The target was the DNA-binding domain of a methylated-DNA-[protein]-cysteine S-methyltransferase from the Terrabacteria group, a type of enzyme that repairs alkylated DNA. The site comprised a helix and nearby loops, mixing hydrophobic and acidic residues. The binder was a nanobody, numbered sequentially. All structures were models, and their effects on binding were computed, not measured.

Target: MNGTFHSVYEIVARIPEGKVATYGQIAQMLGKPRGARLVGWAMRAAPEHLDLPCHRVINRLGEMAPDYVFGGAHIQRALLEGEGVTFDRHGRVNMERHRWIG

Starting nanobody: EVQLVESGGGLVQAGESLRLSCAASGSISSINLIGWYRQPPGKQREGVAAILRSDKTSYAESVKGRFAISKANAKNTVYLQMNSLRPEDTAVYYCKVYKGNRRYWGQGTQVTVSS

In silico complex, binder last:
């Protein structure tokens, strides 16, 4: 496993139920403030057996991942809604309420 | 650990209906989300329908109005009613359960829709 990817997974594993983090936020926590794409690649490579809460990672606008990442944006949204996450009328996460403060 | 067994797949003609079942080895009343996924030939697995613990449902746009997800907590079973089937609905259908952060898959059941 790539050592940087492992560090991404350790951070993602800490995101609490009902909270979300952005790709850029995770990159900053790694000391790589321009590494949001790297975080995205690590998330796509995540082994399923690690049971990571990848659905809690979203972009800076509060939008779901593209349909191909979780089998569909409606699945990611359903997972977040089941944890009590709320959305605005444009389908974006209410970031003021749900953004994880690390 | 949750074990999942799908059934109800088969070969049907376009326009016909099928009902898939997913029997769970334990209680489903505490499970966060139960979903149906499908993998069409040569394509990536995609989410089809989901039902939350609260009974709220969600669907992929391609199946809205034709498919219905439901559950029977007393039977520990989740269903997918598939109406007005089309050849593009041909896929292996999988049941998936999210319990906490843990994820459990069934083995899949083949659905083939001929024109």
């Amino acid at each position: 496993m790539n050592g940087t990817f492992h560090s991404v997974y350790e951070i993602v594993a800490r995101i609490p139920e009902g909270k979300v983090a952005t790709y850029g936020q995770i990159a900053q926590m790694l000391g790589k403030p321009r590494g949001a794409r790297l975080v995205g690649w690590a998330m796509r490579a995540a082994p399923e057996h690690l049971d990571l809460p990848c659905h809690r990672v979203i972009n800076r606008l509060g939008e779901m991942a593209p349909d191909y990442v979780f089998g569909g944006a409606h699945i990611q949204r359903a997972l977040l809604e089941g944890e009590g996450v709320t959305f605005d009328r444009h389908g974006r996460v209410n970031m003021e309420r749900h953004r994880w403060i690390g | 650990e949750v074990q999942l067994v799908e059934s109800g797949g088969g070969l049907v003609q376009a326009g016909e209906s099928l009902r898939l079942s997913c029997a769970a080895s334990g209680s489903i009343s505490s499970i966060n989300l139960i979903g149906w996924y499908r993998q069409p030939p040569g394509k990536q697995r995609e989410g089809v329908a989901a039902i939350l613990r609260s009974d709220k449902t969600s669907y992929a746009e391609s199946v809205k109005g034709r498919f219905a997800i439901s559950k029977a907590n007393a039977k520990n079973t989740v269903y997918l009613q598939m109406n007005s089937l089309r050849p593009e609905d041909t896929a292996v259908y999988y049941c998936k359960v999210y319990k906490g952060n843990r994820r459990y898959w069934g083995q899949g059941t083949q659905v083939t829709v001929s024109s």

Initially, CDR1 and CDR2 lay against the target helix spanning H74 to G82, while CDR3 reached target E48, D51, L52, R56 and L79. Each mutant was compared with the template, the best design up to that point.

## Mutant 1

The first swaps were L52F, K56R, N101E and R103L. In CDR2, binder L52 had rested on target A78 and G82, and K56 had formed a salt bridge with target E81. In CDR3, N101 had hydrogen-bonded to target R56, while R103 had touched target D51 and bonded to the target L52 backbone. Computed binding went down sharply. No reliable pose emerged, and no single swap could be blamed.

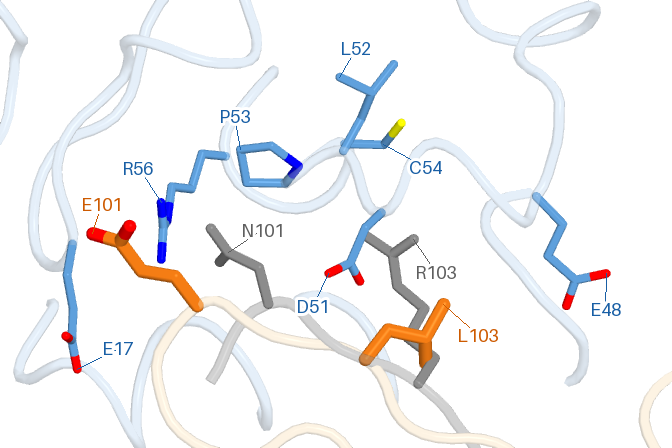
R103L and N101E near target E48, D51, L52 and R56, with old side chains gray, new ones orange and target residues blue. Dashes in these pictures mark polar contacts in a single prediction; some don't hold up in repeat predictions, and the text doesn't count them.

## Mutant 2

N32Y replaced a CDR1 asparagine that had no consistent target contact. The predicted effect was strongly negative. The binder could not be placed with confidence, leaving the loss unexplained.

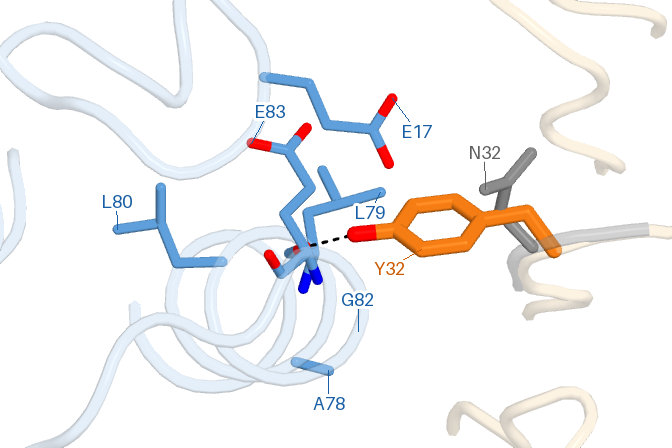
N32Y near target E17, L79 and E83.

## Mutant 3

L52F, S58I, N101D and R102H altered binder residues that had contacted target A78 and G82, H74, R56 and, faintly, D51, respectively. This mutant ranked far lower, and its position on the target was uncertain. A second acid at binder position 101 might have been repelled by target D51, but that swap was not isolated.

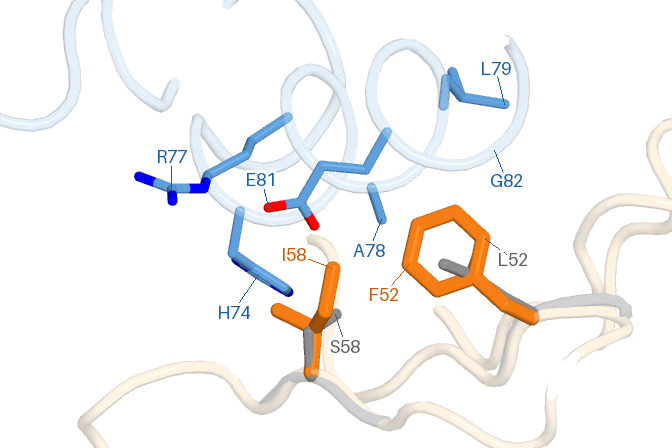
S58I and L52F laid onto the template's pose, near target H74, A78 and G82.

## Mutant 4

K56I replaced the lysine paired with target E81. Predicted affinity decreased greatly, and no dependable pose was found. Isoleucine cannot form a salt bridge, which this template may have needed.

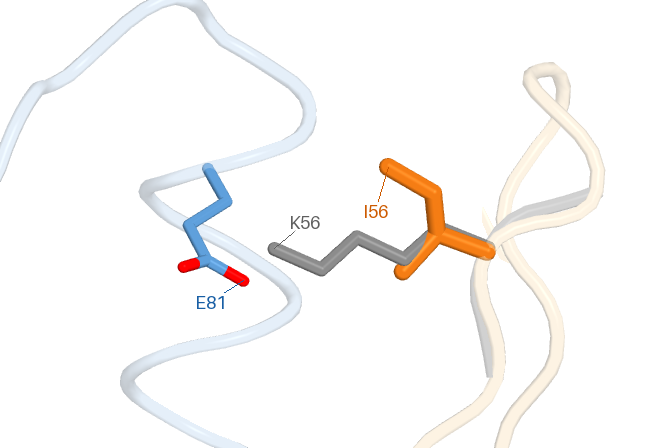
K56I laid onto the template's pose, beside target E81.

## Mutant 5

K56I, at the salt bridge to target E81, was joined by Y98R, at a CDR3 tyrosine lying on target L79. Computed binding fell steeply, with no trustworthy pose. Because K56I alone had done the same, little was learned about arginine.

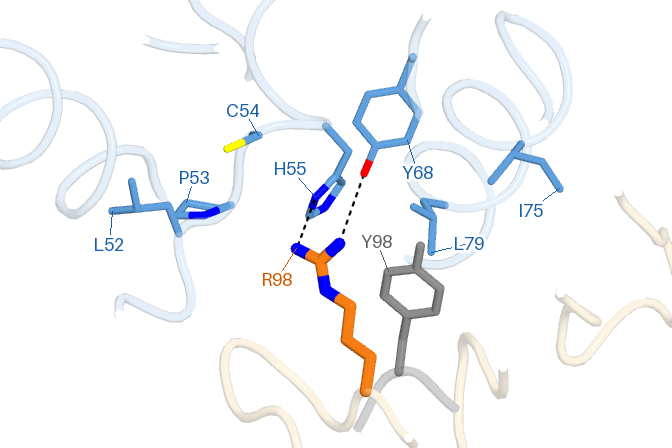
Y98R near target H55, I75 and L79.

## Mutant 6

N101P exchanged the asparagine bonded to target R56. The mutant ranked lower. Proline only grazed target D51, and a new backbone hydrogen bond from binder A60 to target H74 apparently did not offset the lost one.

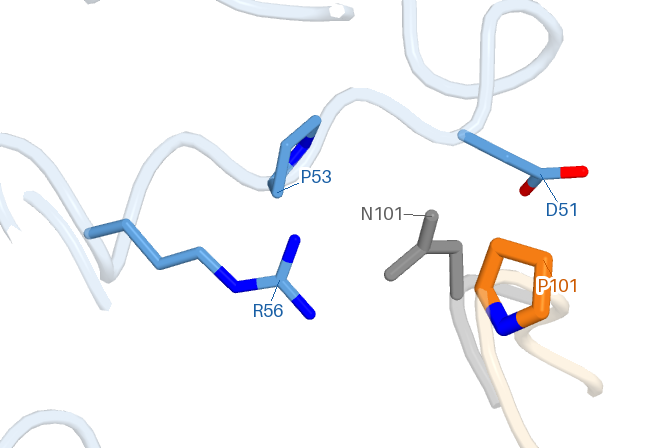
N101P near target D51, P53 and R56.

## Mutant 7

L52I changed the branching of the binder residue resting on target A78 and G82. Predicted affinity increased, and this mutant became the template. Isoleucine kept those contacts and added target E81, while binder N101 and R103 reached target P53 and E48, respectively. Branching nearer the backbone probably fitted this shallow helical surface better.

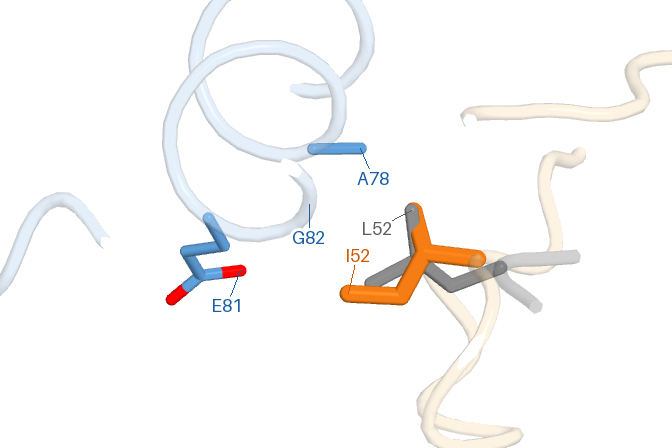
L52I against target A78, E81 and G82.

## Mutant 8

This mutant carried L33V, Y59S, Y98G and R103K. Binder L33 had covered target A78 and L79, Y59 had brushed target H74, and Y98 had lain on target L79. R103 had engaged target E48, D51 (by a salt bridge) and the L52 backbone. The predicted effect was large and negative. Valine and serine preserved their positions' contacts, but glycine made none and lysine kept only the backbone bond. Binder K96 also lost its salt bridge to target E48. Uncovering hydrophobic target L79 plausibly contributed.

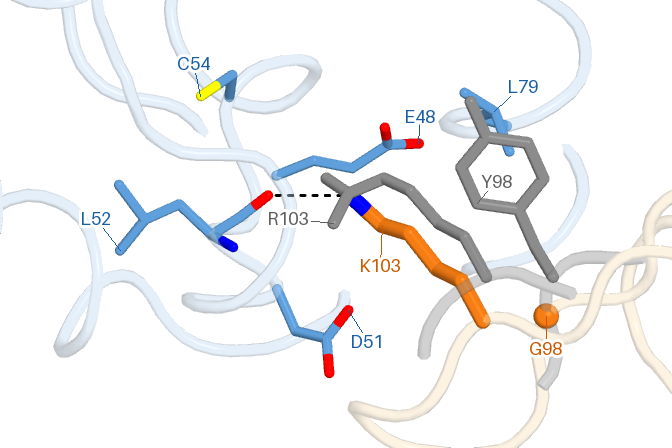
R103K and Y98G near target E48, D51, L52 and L79.

## Mutant 9

R53K and S58T were conservative CDR2 swaps, at an arginine with no stable contact and a serine against target H74. Computed binding went up, and both were carried forward. Lysine lightly touched target E17 and G82, and threonine grazed target H74 and A78. Several contacts disappeared, including the salt bridge from binder K96 to target E48, so the interface offered no clear reason for the gain.

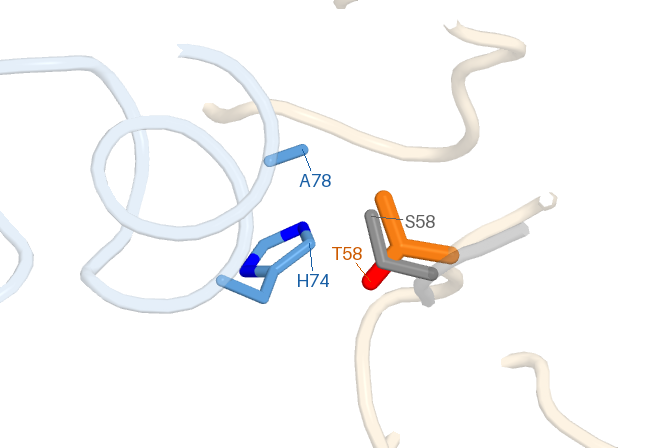
S58T beside target H74 and A78.

## Mutant 10

I52N, K56I, T58L and N101E came together. The old CDR2 residues had contacted target H74, A78 and E81, and N101 had met target D51, P53 and R56. Predicted affinity dropped markedly, and the model settled on no convincing pose. A polar residue facing target A78, the missing salt bridge or an acid near target D51 could each have contributed.

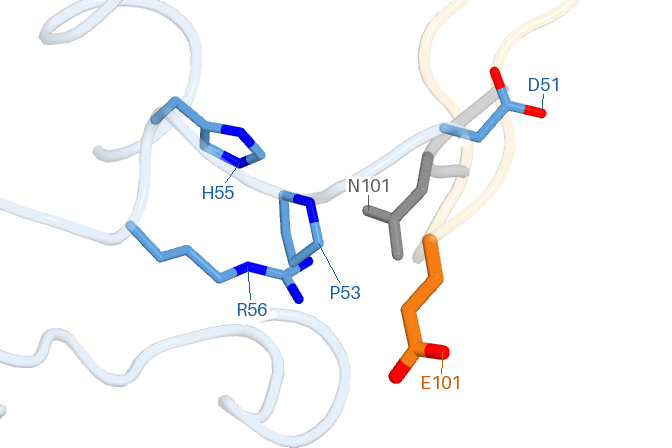
N101E near target D51, P53 and R56.

## Mutant 11

I52F and R103K accompanied the reversions K53R and T58S. Binder I52 had sat on target A78 and E81, and R103 had met target E48 and the L52 backbone. K53 and T58 had made only light contacts. The mutant ranked much lower. Like both earlier mutants with binder F52, it lacked a reliable pose, suggesting that the ring was too bulky, although it was never tested alone.

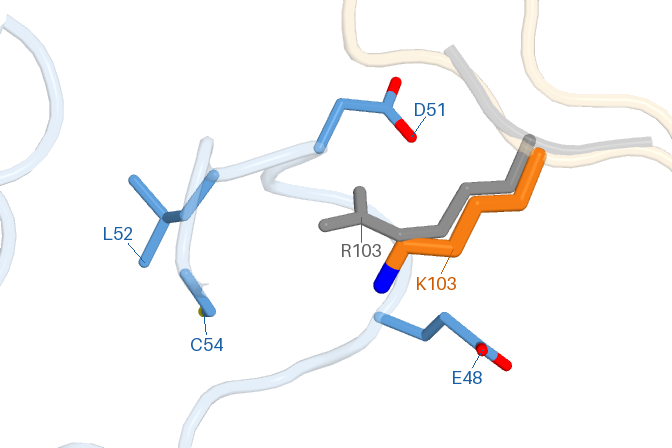
R103K near target E48, D51 and L52.

## Mutant 12

The swaps were N32K, T58F, R102M and R103K. Binder N32 had grazed target E17, and T58 target H74 and A78. R102 had formed a salt bridge with target D51, and R103 had met target E48 and L52. Computed binding was essentially unchanged, and the template was retained. K32 paired with target E83 but approached the like-charged target R56, and F58 covered target A78 and E81. M102 touched target D51 without charge pairing, and K103 kept only the backbone bond. Gains and losses may have cancelled.

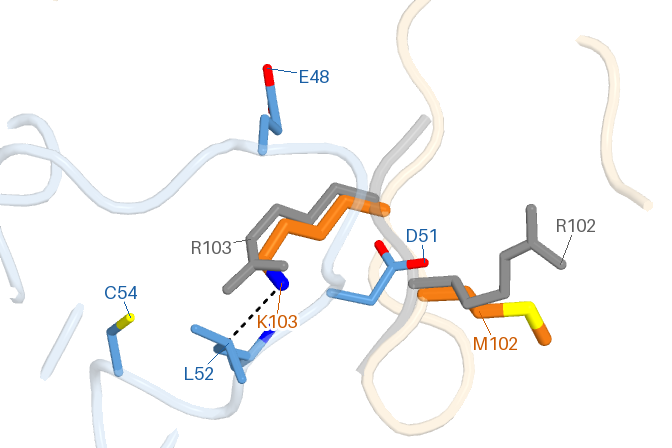
R103K and R102M near target E48, D51 and L52.

## Mutant 13

N32Y was tried on the current template, where the asparagine just reached target E17. Predicted affinity decreased substantially. Tyrosine lay against target E17 and hydrogen-bonded to it, while binder N101 left target P53. These modest changes did not explain so large a drop.

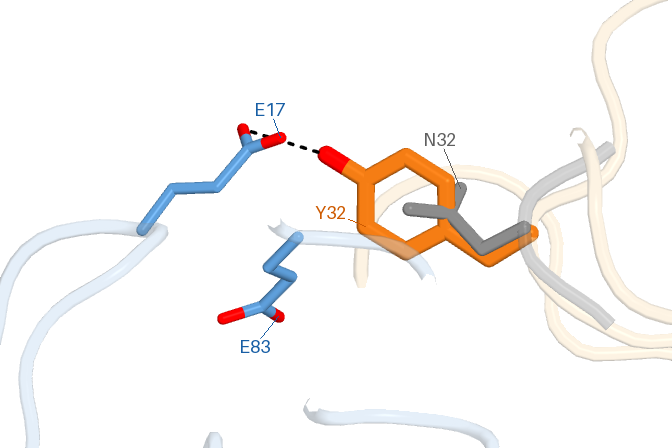
N32Y near target E17 and E83.

## Mutant 14

I52L and T58S, at binder residues facing target H74, A78 and E81, were combined with Y98F, over target L79, and R103Q, at target E48 and the L52 backbone. Computed binding went far down. Leucine traded target E81 for G82, serine and phenylalanine kept their positions' contacts, and glutamine had no lasting partner. Undoing the favorable isoleucine and losing the backbone bond were plausible causes.

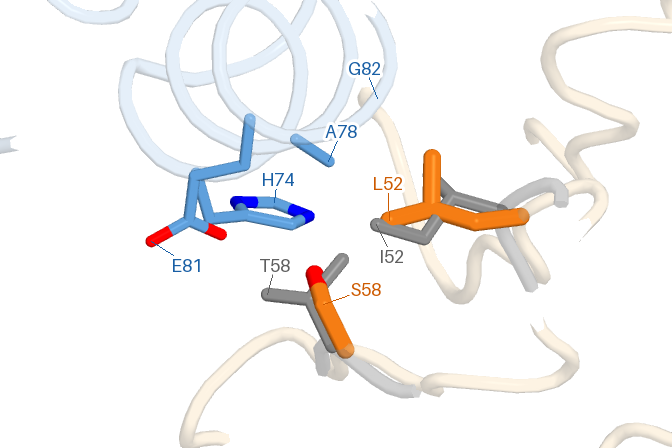
I52L and T58S against target H74, A78, E81 and G82.

## Mutant 15

N32Y, I52V, K56I and N101P were combined. Binder N32 had brushed target E17, I52 had rested on target A78 and E81, K56 had paired with target E81, and N101 had contacted target D51, P53 and R56. The predicted effect was positive, and the mutant became the template.

Y32 hydrogen-bonded to target E17 and lay against both it and E83. V52 covered target A78 and L79, I56 leaned on target E81, and P101 touched target D51. Binder K53 now rested on target G82, and T58 bonded to the target H74 backbone. Three of these swaps had each lowered computed binding alone on earlier templates. The smaller valine might have let the loops settle so as to accommodate them, but no mutant isolated its contribution.

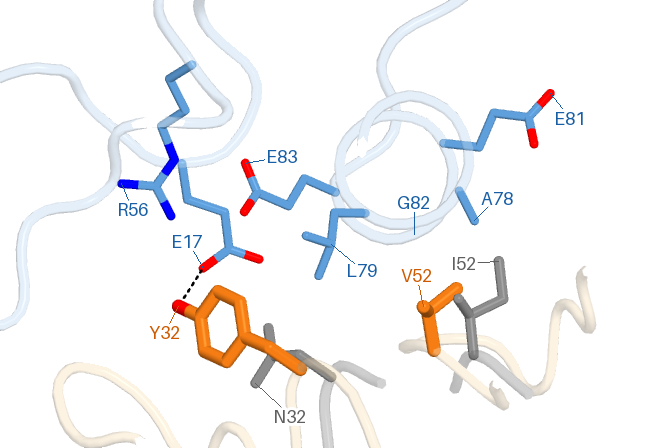
I52V and N32Y near target E17, A78, L79 and E83.

## Mutant 16

The next swaps were Y32I, L33S, A50V and T58V. Binder Y32 had engaged target E17 and E83, L33 had covered target L79, A50 had grazed target I75, and T58 had met target H74 and A78. This mutant ranked far lower and adopted a different pose. I32 moved onto target A78 and L79, S33 onto I75, V50 onto F70, and V58 onto F70, G71 and H74. Removing the hydroxyls at binder positions 32 and 58 may have helped release the earlier pose.

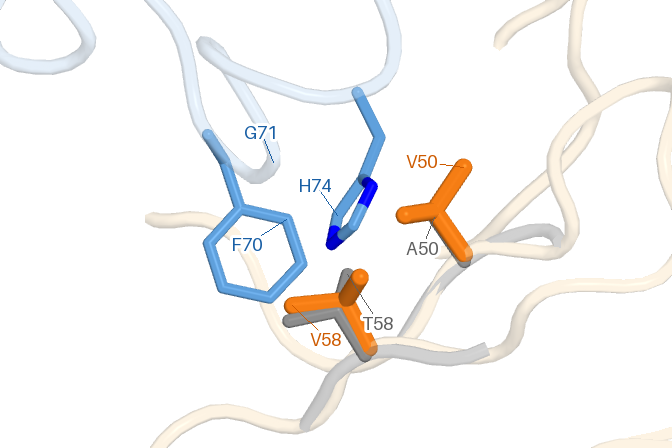
T58V and A50V near target F70, G71 and H74, with the old binder laid onto the new pose.

## Mutant 17

Y32N, V52L, K53R and P101N restored starting residues. Binder Y32 had contacted target E17 and E83, V52 target A78 and L79, and P101 target D51. K53 had touched target G82 and formed a salt bridge with E17. Predicted affinity decreased sharply. N101 regained its bond to target R56, but N32 and R53 were disengaged, and leucine lay on target A78 and G82. Binder I56 left target E81, and T58 lost its backbone bond, suggesting that these contacts depended on one another.

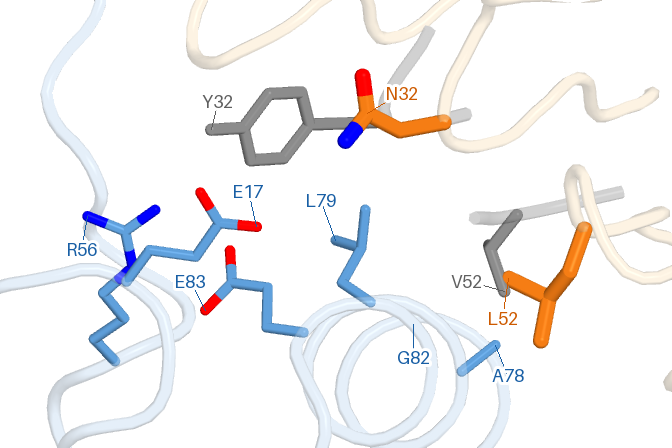
V52L and Y32N near target E17, A78, L79 and G82.

## Mutant 18

I56S and Y98F changed the binder residues lying on target E81 and on target H55 and L79, respectively. The predicted effect was strongly negative. Phenylalanine preserved the ring's contacts, whereas serine made none. Binder V52 left target L79 and T58 lost its hydrogen bond, although R102 gained a salt bridge to target D51. Loosening of CDR2 seemed the likelier cause, but a role for the tyrosine hydroxyl was not excluded.

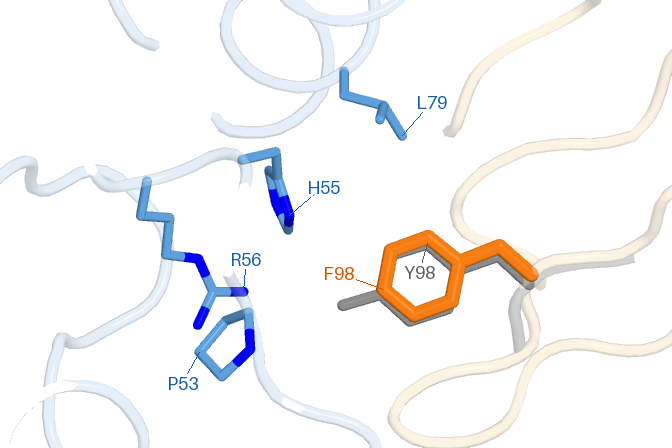
Y98F near target H55 and L79.

## Mutant 19

Y32F and I56L altered the tyrosine engaging target E17 and E83 and the isoleucine on target E81. Computed binding went down steeply. Leucine kept target E81 and added A78, while phenylalanine lost E17 and only skimmed target R56, L79 and E83. The missing hydroxyl was a likely cause, though the swaps were not separated.

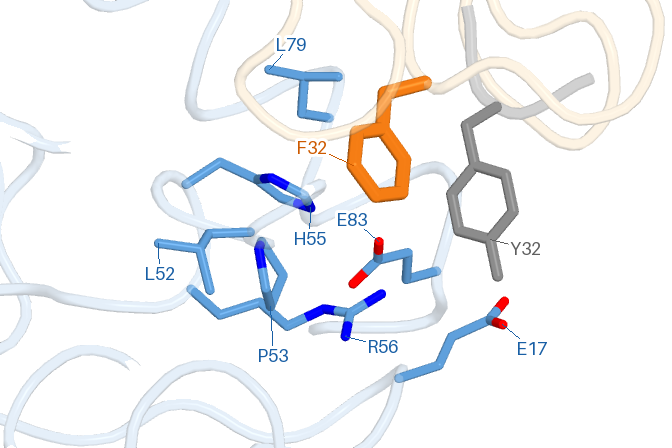
Y32F near target E17, R56, L79 and E83.

## Final design and target preferences

Mutant 15 was the best overall, with a confidently modelled interface and far higher predicted affinity than the start. It carried N32Y, L52V, R53K, K56I, S58T and N101P.

Final nanobody: EVQLVESGGGLVQAGESLRLSCAASGSISSIYLIGWYRQPPGKQREGVAAIVKSDITTYAESVKGRFAISKANAKNTVYLQMNSLRPEDTAVYYCKVYKGPRRYWGQGTQVTVSS

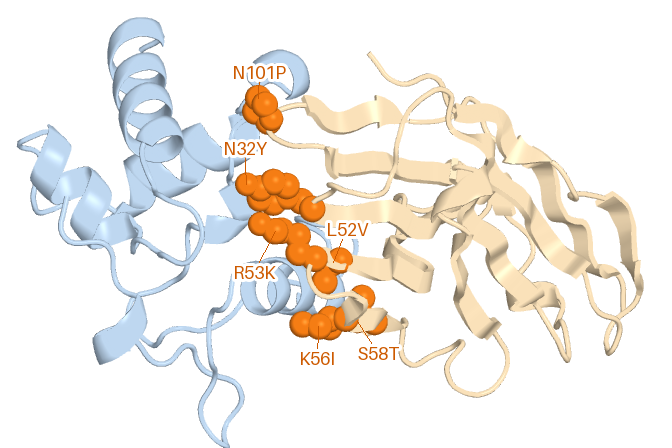
The final complex, with the target pale blue, the binder pale orange and side chains differing from the start as orange spheres.

The predictions favored hydrophobic cover for target A78 and L79, supplied by binder L33, Y98 and a compact, beta-branched residue at position 52. Around this core, they favored binder Y32 and K53 as polar partners for target E17, I56 against target E81, and T58 bonding to the target H74 backbone. In CDR3, P101 and R102 met target D51, and arginine or lysine at 103 could reach the target L52 backbone. Framework G47 bonded to target G71 and H74 throughout its backbone contact with that region in the final model.

Phenylalanine or asparagine at binder position 52, acids at 101, and loss of the ring at 98 appeared only in poorly ranked mutants, always alongside other swaps. Above all, the predictions favored Y32, I56 and P101 as a set with V52, and disfavored adding any of the three alone to an earlier template.